Side-chain substitutions in a minibinder against a Francisella iron-trafficking protein

How does a binder cover a surface where oily and polar groups lie side by side? Burying hydrocarbon is generally favorable, but a polar group stripped of water needs a new partner. That was the problem posed by the probable Fe(2+)-trafficking protein of Francisella tularensis subsp. holarctica, at a site formed mainly by a helix and the loop after it.

The target sequence was: MTKVFCKKYHQELDAIPFQPLPGELGKKIHNEISNKAWQAWLAHQTILINEYRLNLIEPKAKEFLKEEMYKFLFEGKEEKPEQFSEI

The starting design, a 92-residue minibinder, was: NKSVAKLKAQFRAVLPKIRAALRRVARLGPPSYVMENYREQYDALKKIAKDENISSEELKEYIIIAENLYENILIYARMLREKLRREAAQQQ

In silico complex, binder last:
């Protein structure tokens, strides 16, 4: 299993199996973010979509989620919203 | 052309996966506003899949959107099942 030094968790962890997004941002995530951190982001994204009733077809929703993804992975936002328990 | 036809087939293949995932989540009793939002997106993707004038670039984007919707529904189902298990354990 390929390892990366995960920037979110500051330790060597299993890499994401495949590049998760196209382009340079996707390469950055693949090289710098563990699969554990990526899965945590996907769970956080689910909360955001349901909390804000986001529509993934809409450009504004995609831009909002892209901004939240970057903050979650690289800017130290690790806490889940309290609404997570109310799924 | 052949590239567009392949992309259309790929896009249309995702839709049954989304429908099945929605039916599975619905059985878990999620809040109605969550299901309404998922269904609205699924219905929009179905309409898009019937559009004959979609470019290959648009199809690539919609395939990504559809796969993301599918994955989000599966993640939500897992989170909801875990929540229900915790609630059942606390009631014993």
């Amino acid at each position: 299993m390929t390892k990366v030094f995960c920037k979110k968790y500051h330790q060597e962890l299993d890499a994401i199996p495949f590049q998760p997004l196209p382009g340079e941002l996707g390469k950055k995530i693949h090289n710098e973010i563990s699969n554990k951190a990526w899965q945590a982001w996907l769970a956080h994204q689910t909360i955001l979509i349901n909390e804000y009733r986001l529509n993934l077809i809409e450009p504004k929703a995609k831009e909002f989620l892209k901004e939240e993804m970057y903050k979650f992975l690289f800017e130290g936002k690790e806490e889940k919203p309290e609404q997570f328990s109310e799924i | 052309n052949k590239s567009v036809a392949k992309l259309k087939a790929q896009f249309r293949a995702v839709l049954p996966k989304i429908r099945a995932a929605l039916r599975r989540v619905a059985r878990l009793g999620p809040p109605s506003y969550v299901m309404e939002n998922y269904r609205e997106q699924y219905d929009a993707l179905k309409k898009i899949a019937k559009d004959e004038n979609i470019s290959s670039e648009e199809l690539k984007e919609y395939i990504i959107i559809a796969e993301n919707l599918y994955e989000n529904i599966l993640i939500y189902a897992r989170m909801l099942r875990e929540k229900l298990r915790r609630e059942a354990a606390q009631q014993q």

All structures and binding effects here were computed, not measured. The binder met the target with its second and third helices. At each step, a script made one substitution in the baseline, meaning the best design so far.

We began with Gln41→Phe in the binder's second helix. The glutamine hydrogen-bonded to the backbone of target Leu54 and Leu56 and rested against Asn55. The predicted effect was unfavorable for binding, so glutamine stayed. Phenylalanine lay against target Asn55, Leu56 and Ile57, but that packing apparently could not repay the lost hydrogen bonds.

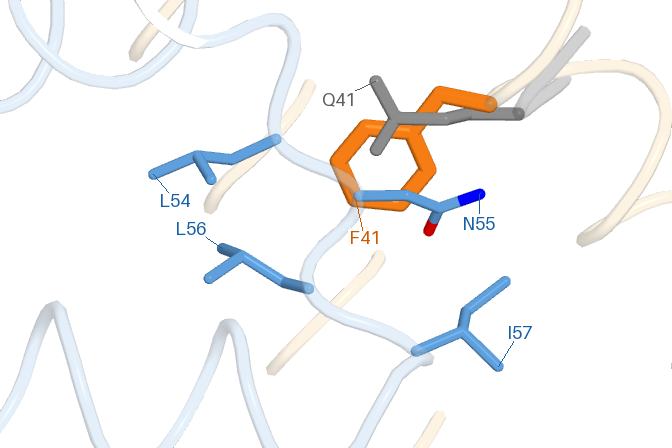
Gln41→Phe, with the old side chain in gray, the new one in orange, and target Leu54, Asn55, Leu56 and Ile57 in blue. Each close-up shows one of several predicted models, with close polar atoms joined by dashes; some don't hold up in repeat predictions, and the text doesn't count them.

Next came Leu69→Glu in the third helix, where leucine only grazed target Leu56. Given glutamate, the binder was expected to bind far worse, and the substitution was dropped. Glutamate also grazed Leu56, but despite new contacts elsewhere, binder Tyr38 lost its hydrogen bond to target Asn50, and binder Ile65 left target Leu56 and Ile57. A charge in these oily surroundings probably disturbed how the helices sat.

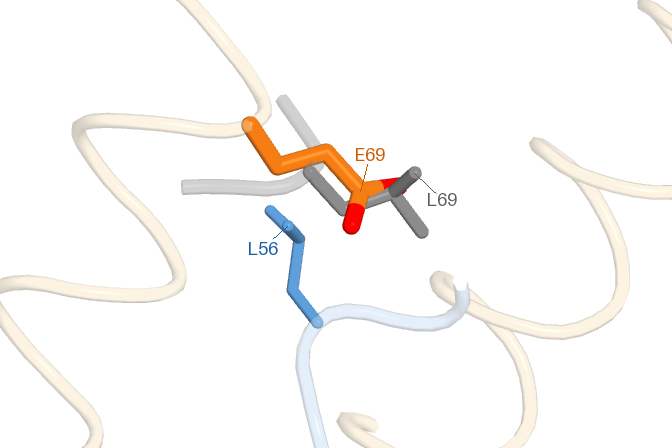
Leu69→Glu beside target Leu56.

Tyr38→Gln replaced the second-helix tyrosine that hydrogen-bonded to target Asn50. The glutamine form was predicted to grip far less tightly and was discarded. It could not be placed reliably on the target, so I can only suggest that the shorter side chain lacked the ring's reach and support.

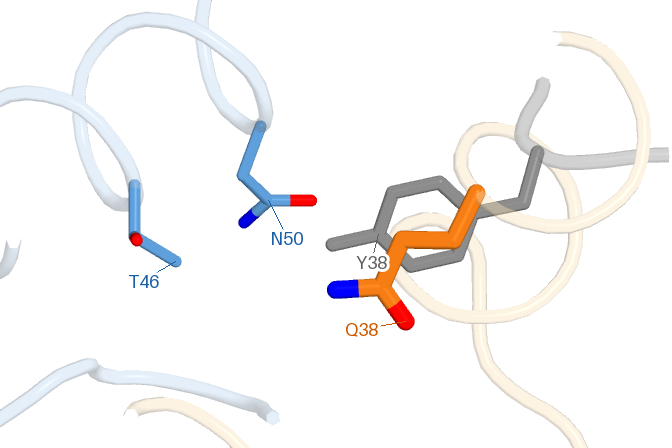
Tyr38→Gln with target Thr46 and Asn50.

Next door, Asn37→Trp changed a residue that leaned on target Arg53 and hydrogen-bonded to the backbone of Leu54. The computed effect was strongly unfavorable, and asparagine remained. No trustworthy binding arrangement emerged; perhaps the large indole could not fit so close to the target's loop.

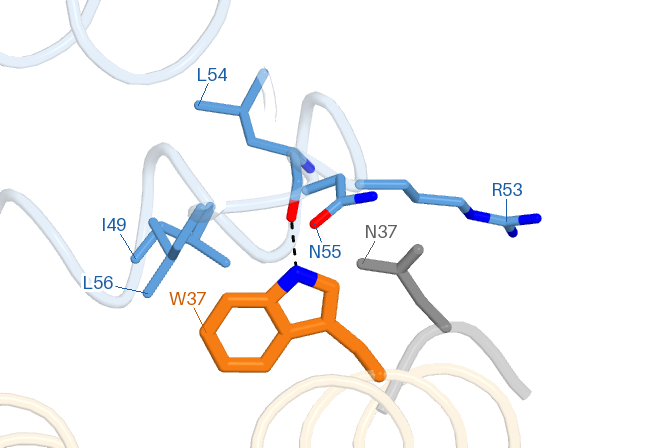
Asn37→Trp with target Ile49 and Arg53 through Leu56.

Leu45→Ser altered a second-helix residue that rested on target Ile57. With serine, the binder was expected to bind worse, so the baseline held. Serine made no lasting target contact. Binder Tyr62 now reached Ile57, but presumably did not make up for the lost hydrophobic cover.

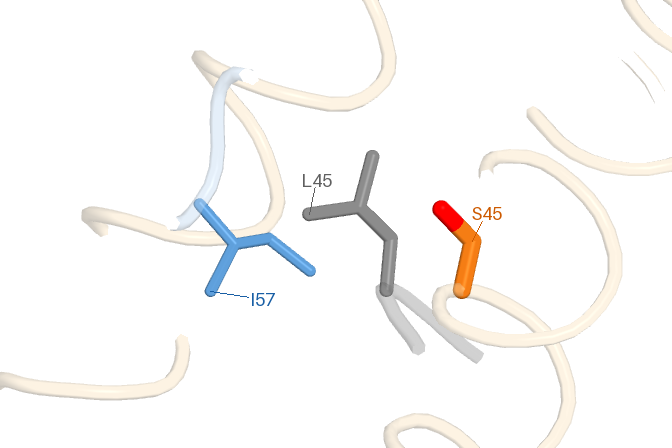
Leu45→Ser beside target Ile57.

Leu80→Tyr took us to a third-helix position with no persistent target contact. The tyrosine form was predicted to grip about as tightly and was not kept. Its ring reached Ile87, the target's last residue, and a chain end may be too mobile to offer much.

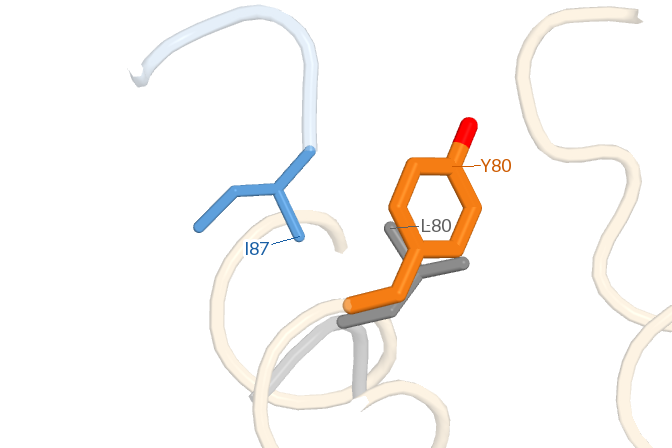
Leu80→Tyr beside target Ile87.

In the same helix came Asn72→Val. The asparagine hydrogen-bonded to target Thr46 and sat against both Thr46 and Ile49. The predicted effect was favorable for binding, and this became the baseline. Valine kept the packing without the hydrogen bond, while binder Tyr38 gained packing against target Asn50. Valine likely suited the isoleucine and the threonine's methyl group, and cost less than an amide to remove from water.

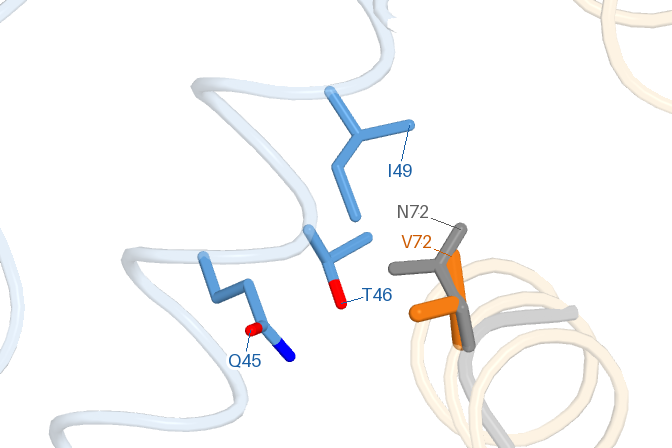
Asn72→Val with target Gln45, Thr46 and Ile49.

With Val72 in place, Gln41→Asn shortened the side chain that touched target Asn55 and bonded to the backbone of Leu54 and Leu56. Given asparagine, the binder was expected to bind better, and this too was carried forward. The backbone bonds survived, and binder Asn37 gained another to the backbone of target Arg53. Binder Ala44 and Ile48 took over from Leu45 against target Ile57. The shorter amide plausibly let the helix settle closer to the loop.

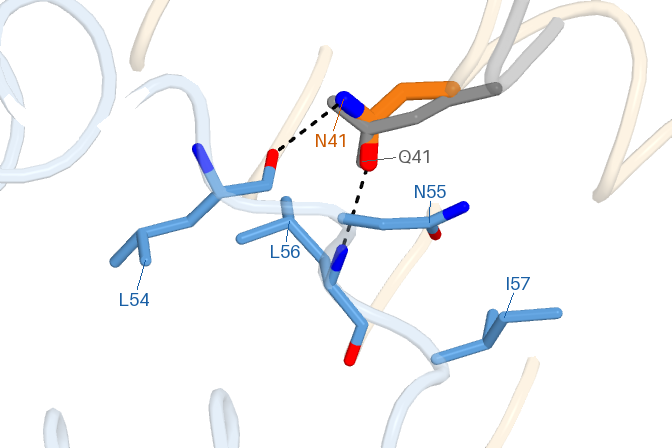
Gln41→Asn with target Leu54 through Ile57.

Pro31→Lys changed a binder loop residue with no regular partner on the target. The lysine form was modelled as gripping about as tightly, so proline stayed. Lysine only brushed target Glu51, probably too loosely for the opposite charges to matter. The recently gained contacts of binder Asn37 and Ala44 disappeared.

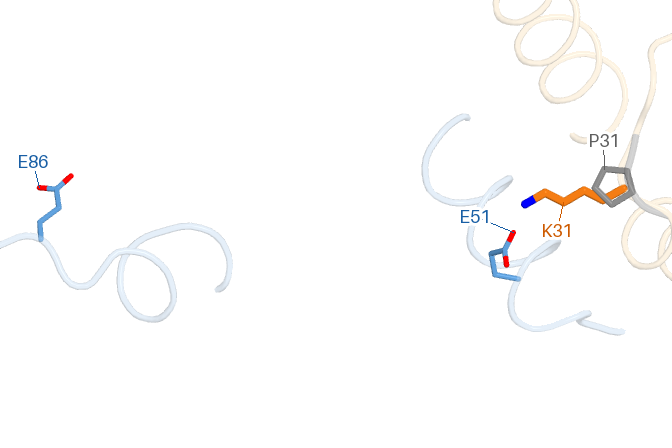
Pro31→Lys with target Glu51 and Glu86.

Glu61→Asp shortened a third-helix side chain that formed a salt bridge with target Lys62. The computed effect was neutral, leaving the baseline unchanged. Aspartate lost the bridge and found no replacement. That pairing may have been worth little, as is common when water competes for both charges.

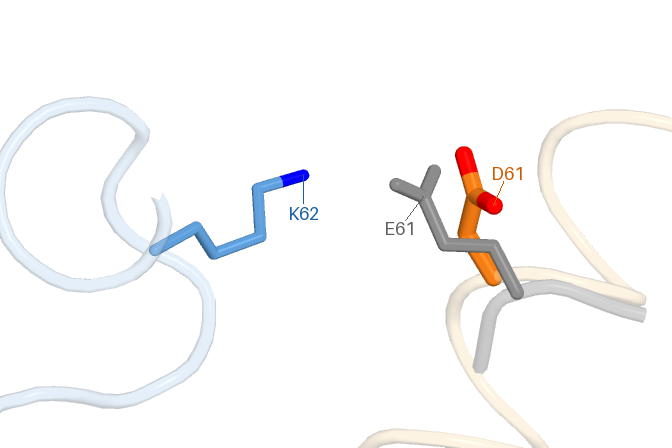
Glu61→Asp beside target Lys62.

Further along that helix, Asn68→Leu replaced an amide hydrogen-bonded to target Gln45. With leucine, the binder was expected to bind much as before, and asparagine was retained. Leucine nestled against target Ile49 and Leu56, and other packing appeared, but binder Asn37 lost its backbone hydrogen bonds and binder Ala44 left target Ile57. Gains and losses may have cancelled.

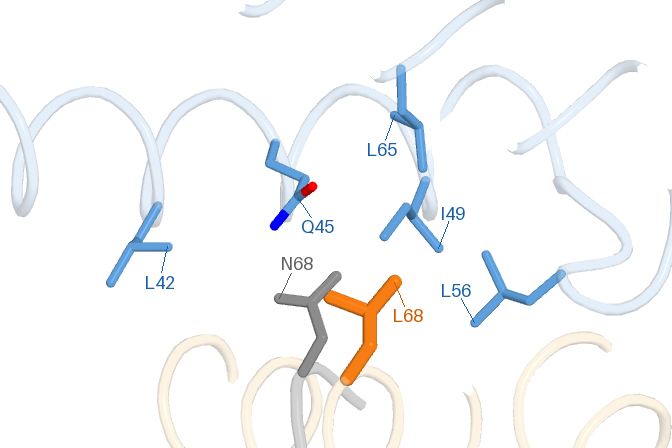
Asn68→Leu with target residues including Gln45, Ile49 and Leu56.

Tyr33→Asn exchanged a second-helix ring that lay against target Arg53. The asparagine form was predicted to hold on about as tightly and was not adopted. The smaller residue still touched Arg53, suggesting that this contact did not require a ring.

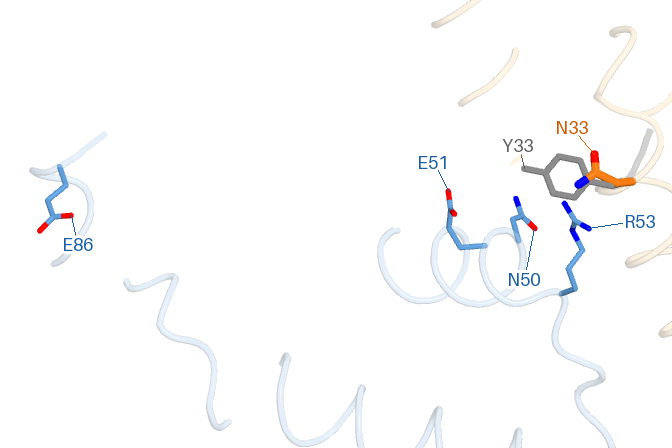
Tyr33→Asn with target Asn50, Glu51, Arg53 and Glu86.

Glu71→Gln removed a third-helix charge that skimmed target Gln39 and Leu42. The predicted effect was neutral, and the baseline stood. Glutamine had no stable target contact, so this position seemed to contribute little with either residue.

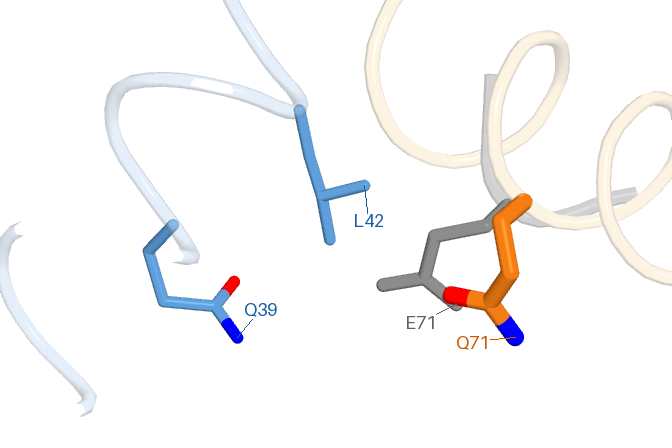
Glu71→Gln with target Gln39 and Leu42.

Met79→Phe followed in the same helix, where methionine rested on target Ala43. Given phenylalanine, the binder was expected to bind about equally well, so methionine stayed. The ring met Phe84 and Ser85 near the target's end instead, apparently trading one contact for others of similar worth.

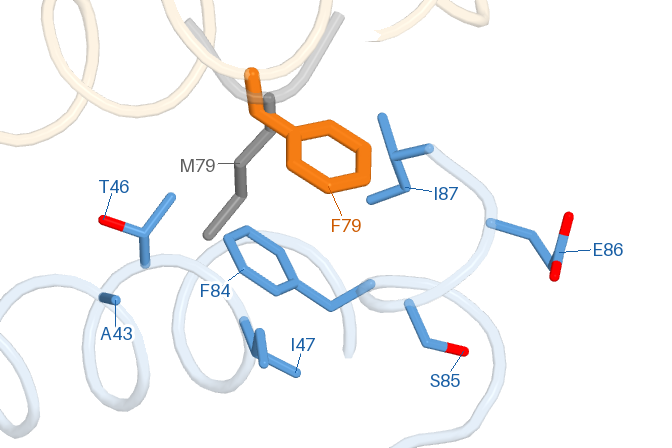
Met79→Phe with target residues including Ala43, Phe84 and Ser85.

Asn41→Phe returned to the second-helix amide bonded to the backbone of target Leu54 and Leu56. The phenylalanine form was predicted to grip far less tightly and was rejected. The ring again lay on target Asn55, Leu56 and Ile57 without hydrogen bonds. Binder Leu45 regained target Ile57 as Ala44 lost it, and binder Asn37 lost its bond to target Arg53. The ring seemed to undo both the polar pairing and the closer fit.

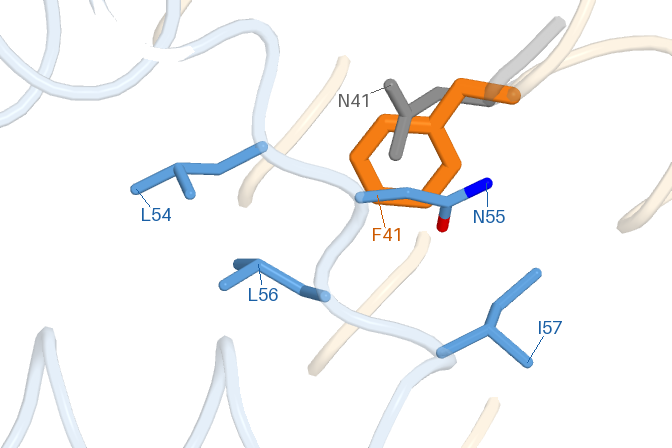
Asn41→Phe with target Leu54 through Ile57.

Tyr33→Ile revisited the binder tyrosine lying against target Arg53. The modelled effect was neutral, and tyrosine remained. Isoleucine kept that contact, although binder Asn37 lost its Arg53 bond and binder Ala44 left target Ile57. With three quite different residues faring alike, the position appeared tolerant.

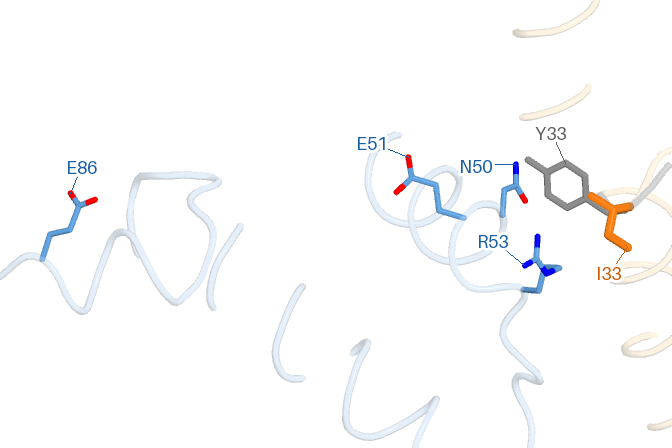
Tyr33→Ile with target Asn50, Glu51, Arg53 and Glu86.

Met35→Leu involved a second-helix residue with no sustained target contact. With leucine, the binder was expected to bind much the same, so the baseline held. Leucine found no target partner either, which probably explained the indifference.

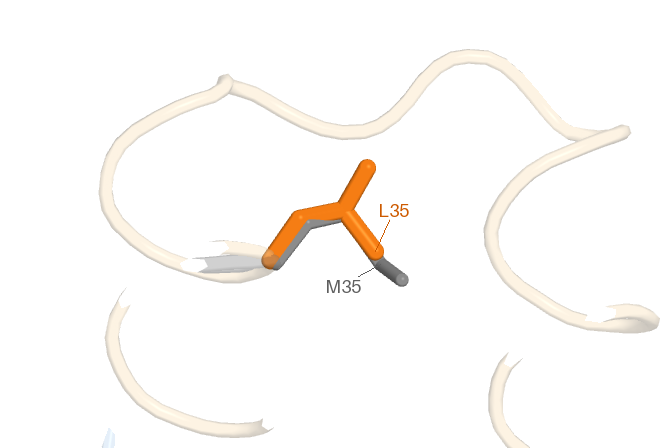
Met35→Leu, with no target residue near enough to be drawn.

Tyr76→Phe removed the hydroxyl from a third-helix ring that sat on target Thr46. The phenylalanine form was computed to grip about as tightly and was set aside. Its ring contacted target Ile87 instead, and binder Asn37 lost its bond to target Arg53. The hydroxyl apparently offered little net benefit.

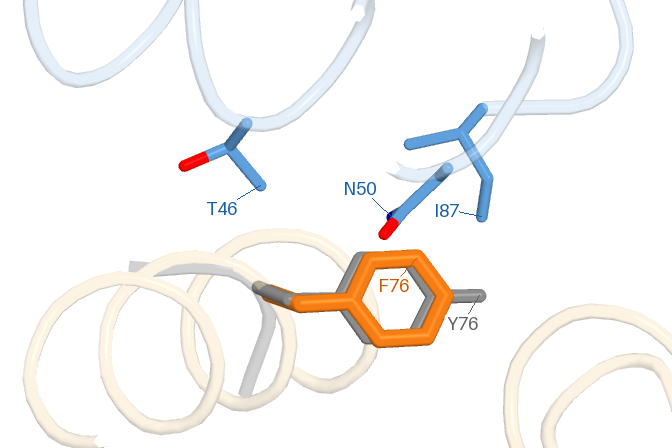
Tyr76→Phe with target Thr46, Asn50 and Ile87.

Ala44→Met enlarged a second-helix residue touching target Ile57. The predicted effect was neutral, and alanine stayed. Methionine reached target Asn55 as well as Ile57, while binder Asn37 again lost its bond to target Arg53. There seemed to be room for a longer side chain, but no reward for it.

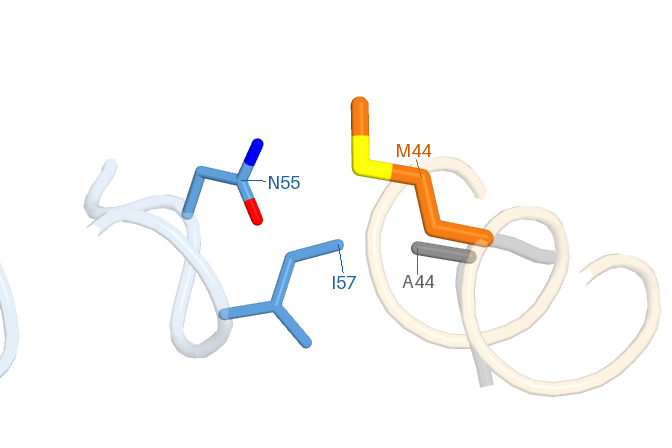
Ala44→Met with target Asn55 and Ile57.

The best design therefore carried Asn72→Val and Gln41→Asn. It was predicted to bind far better than the start, with a confidently modelled interface.

Its sequence was: NKSVAKLKAQFRAVLPKIRAALRRVARLGPPSYVMENYRENYDALKKIAKDENISSEELKEYIIIAENLYEVILIYARMLREKLRREAAQQQ

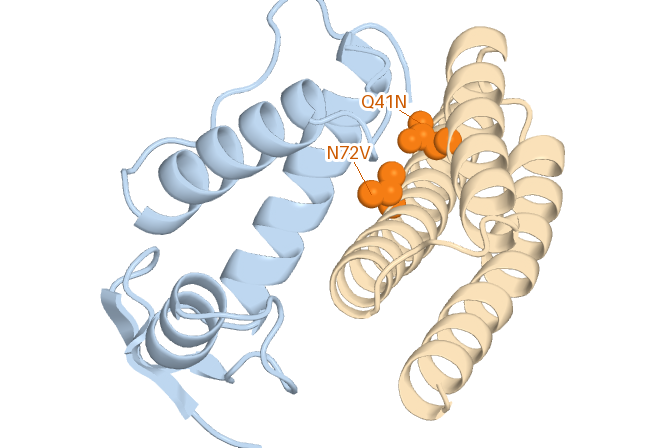
The final complex, with the target in pale blue, the binder in pale orange, and the substituted side chains Asn41 and Val72 as orange spheres.

So what did this target want? Along its loop, the predictions favored a short amide at binder position 41, hydrogen-bonded to the backbone of target Leu54 and Leu56. Against its helix, they favored a compact nonpolar residue, valine, at binder position 72, on target Thr46 and Ile49. They also favored keeping binder Tyr38 on target Asn50, binder Asn37 beside the loop, and binder Leu45 and Leu69 around the oily patch of target Leu56 and Ile57, although each was compared with only one alternative.

The things to avoid, by these predictions, were bulky rings at binder positions 37 and 41, glutamine at 38, serine at 45 and a negative charge at 69. Extra contacts with the target's tail brought no clear gain, and the salt bridge to its Lys62 appeared dispensable. The favored binder offered an amide of suitable length where the target exposed its backbone, and hydrocarbon where the target was oily.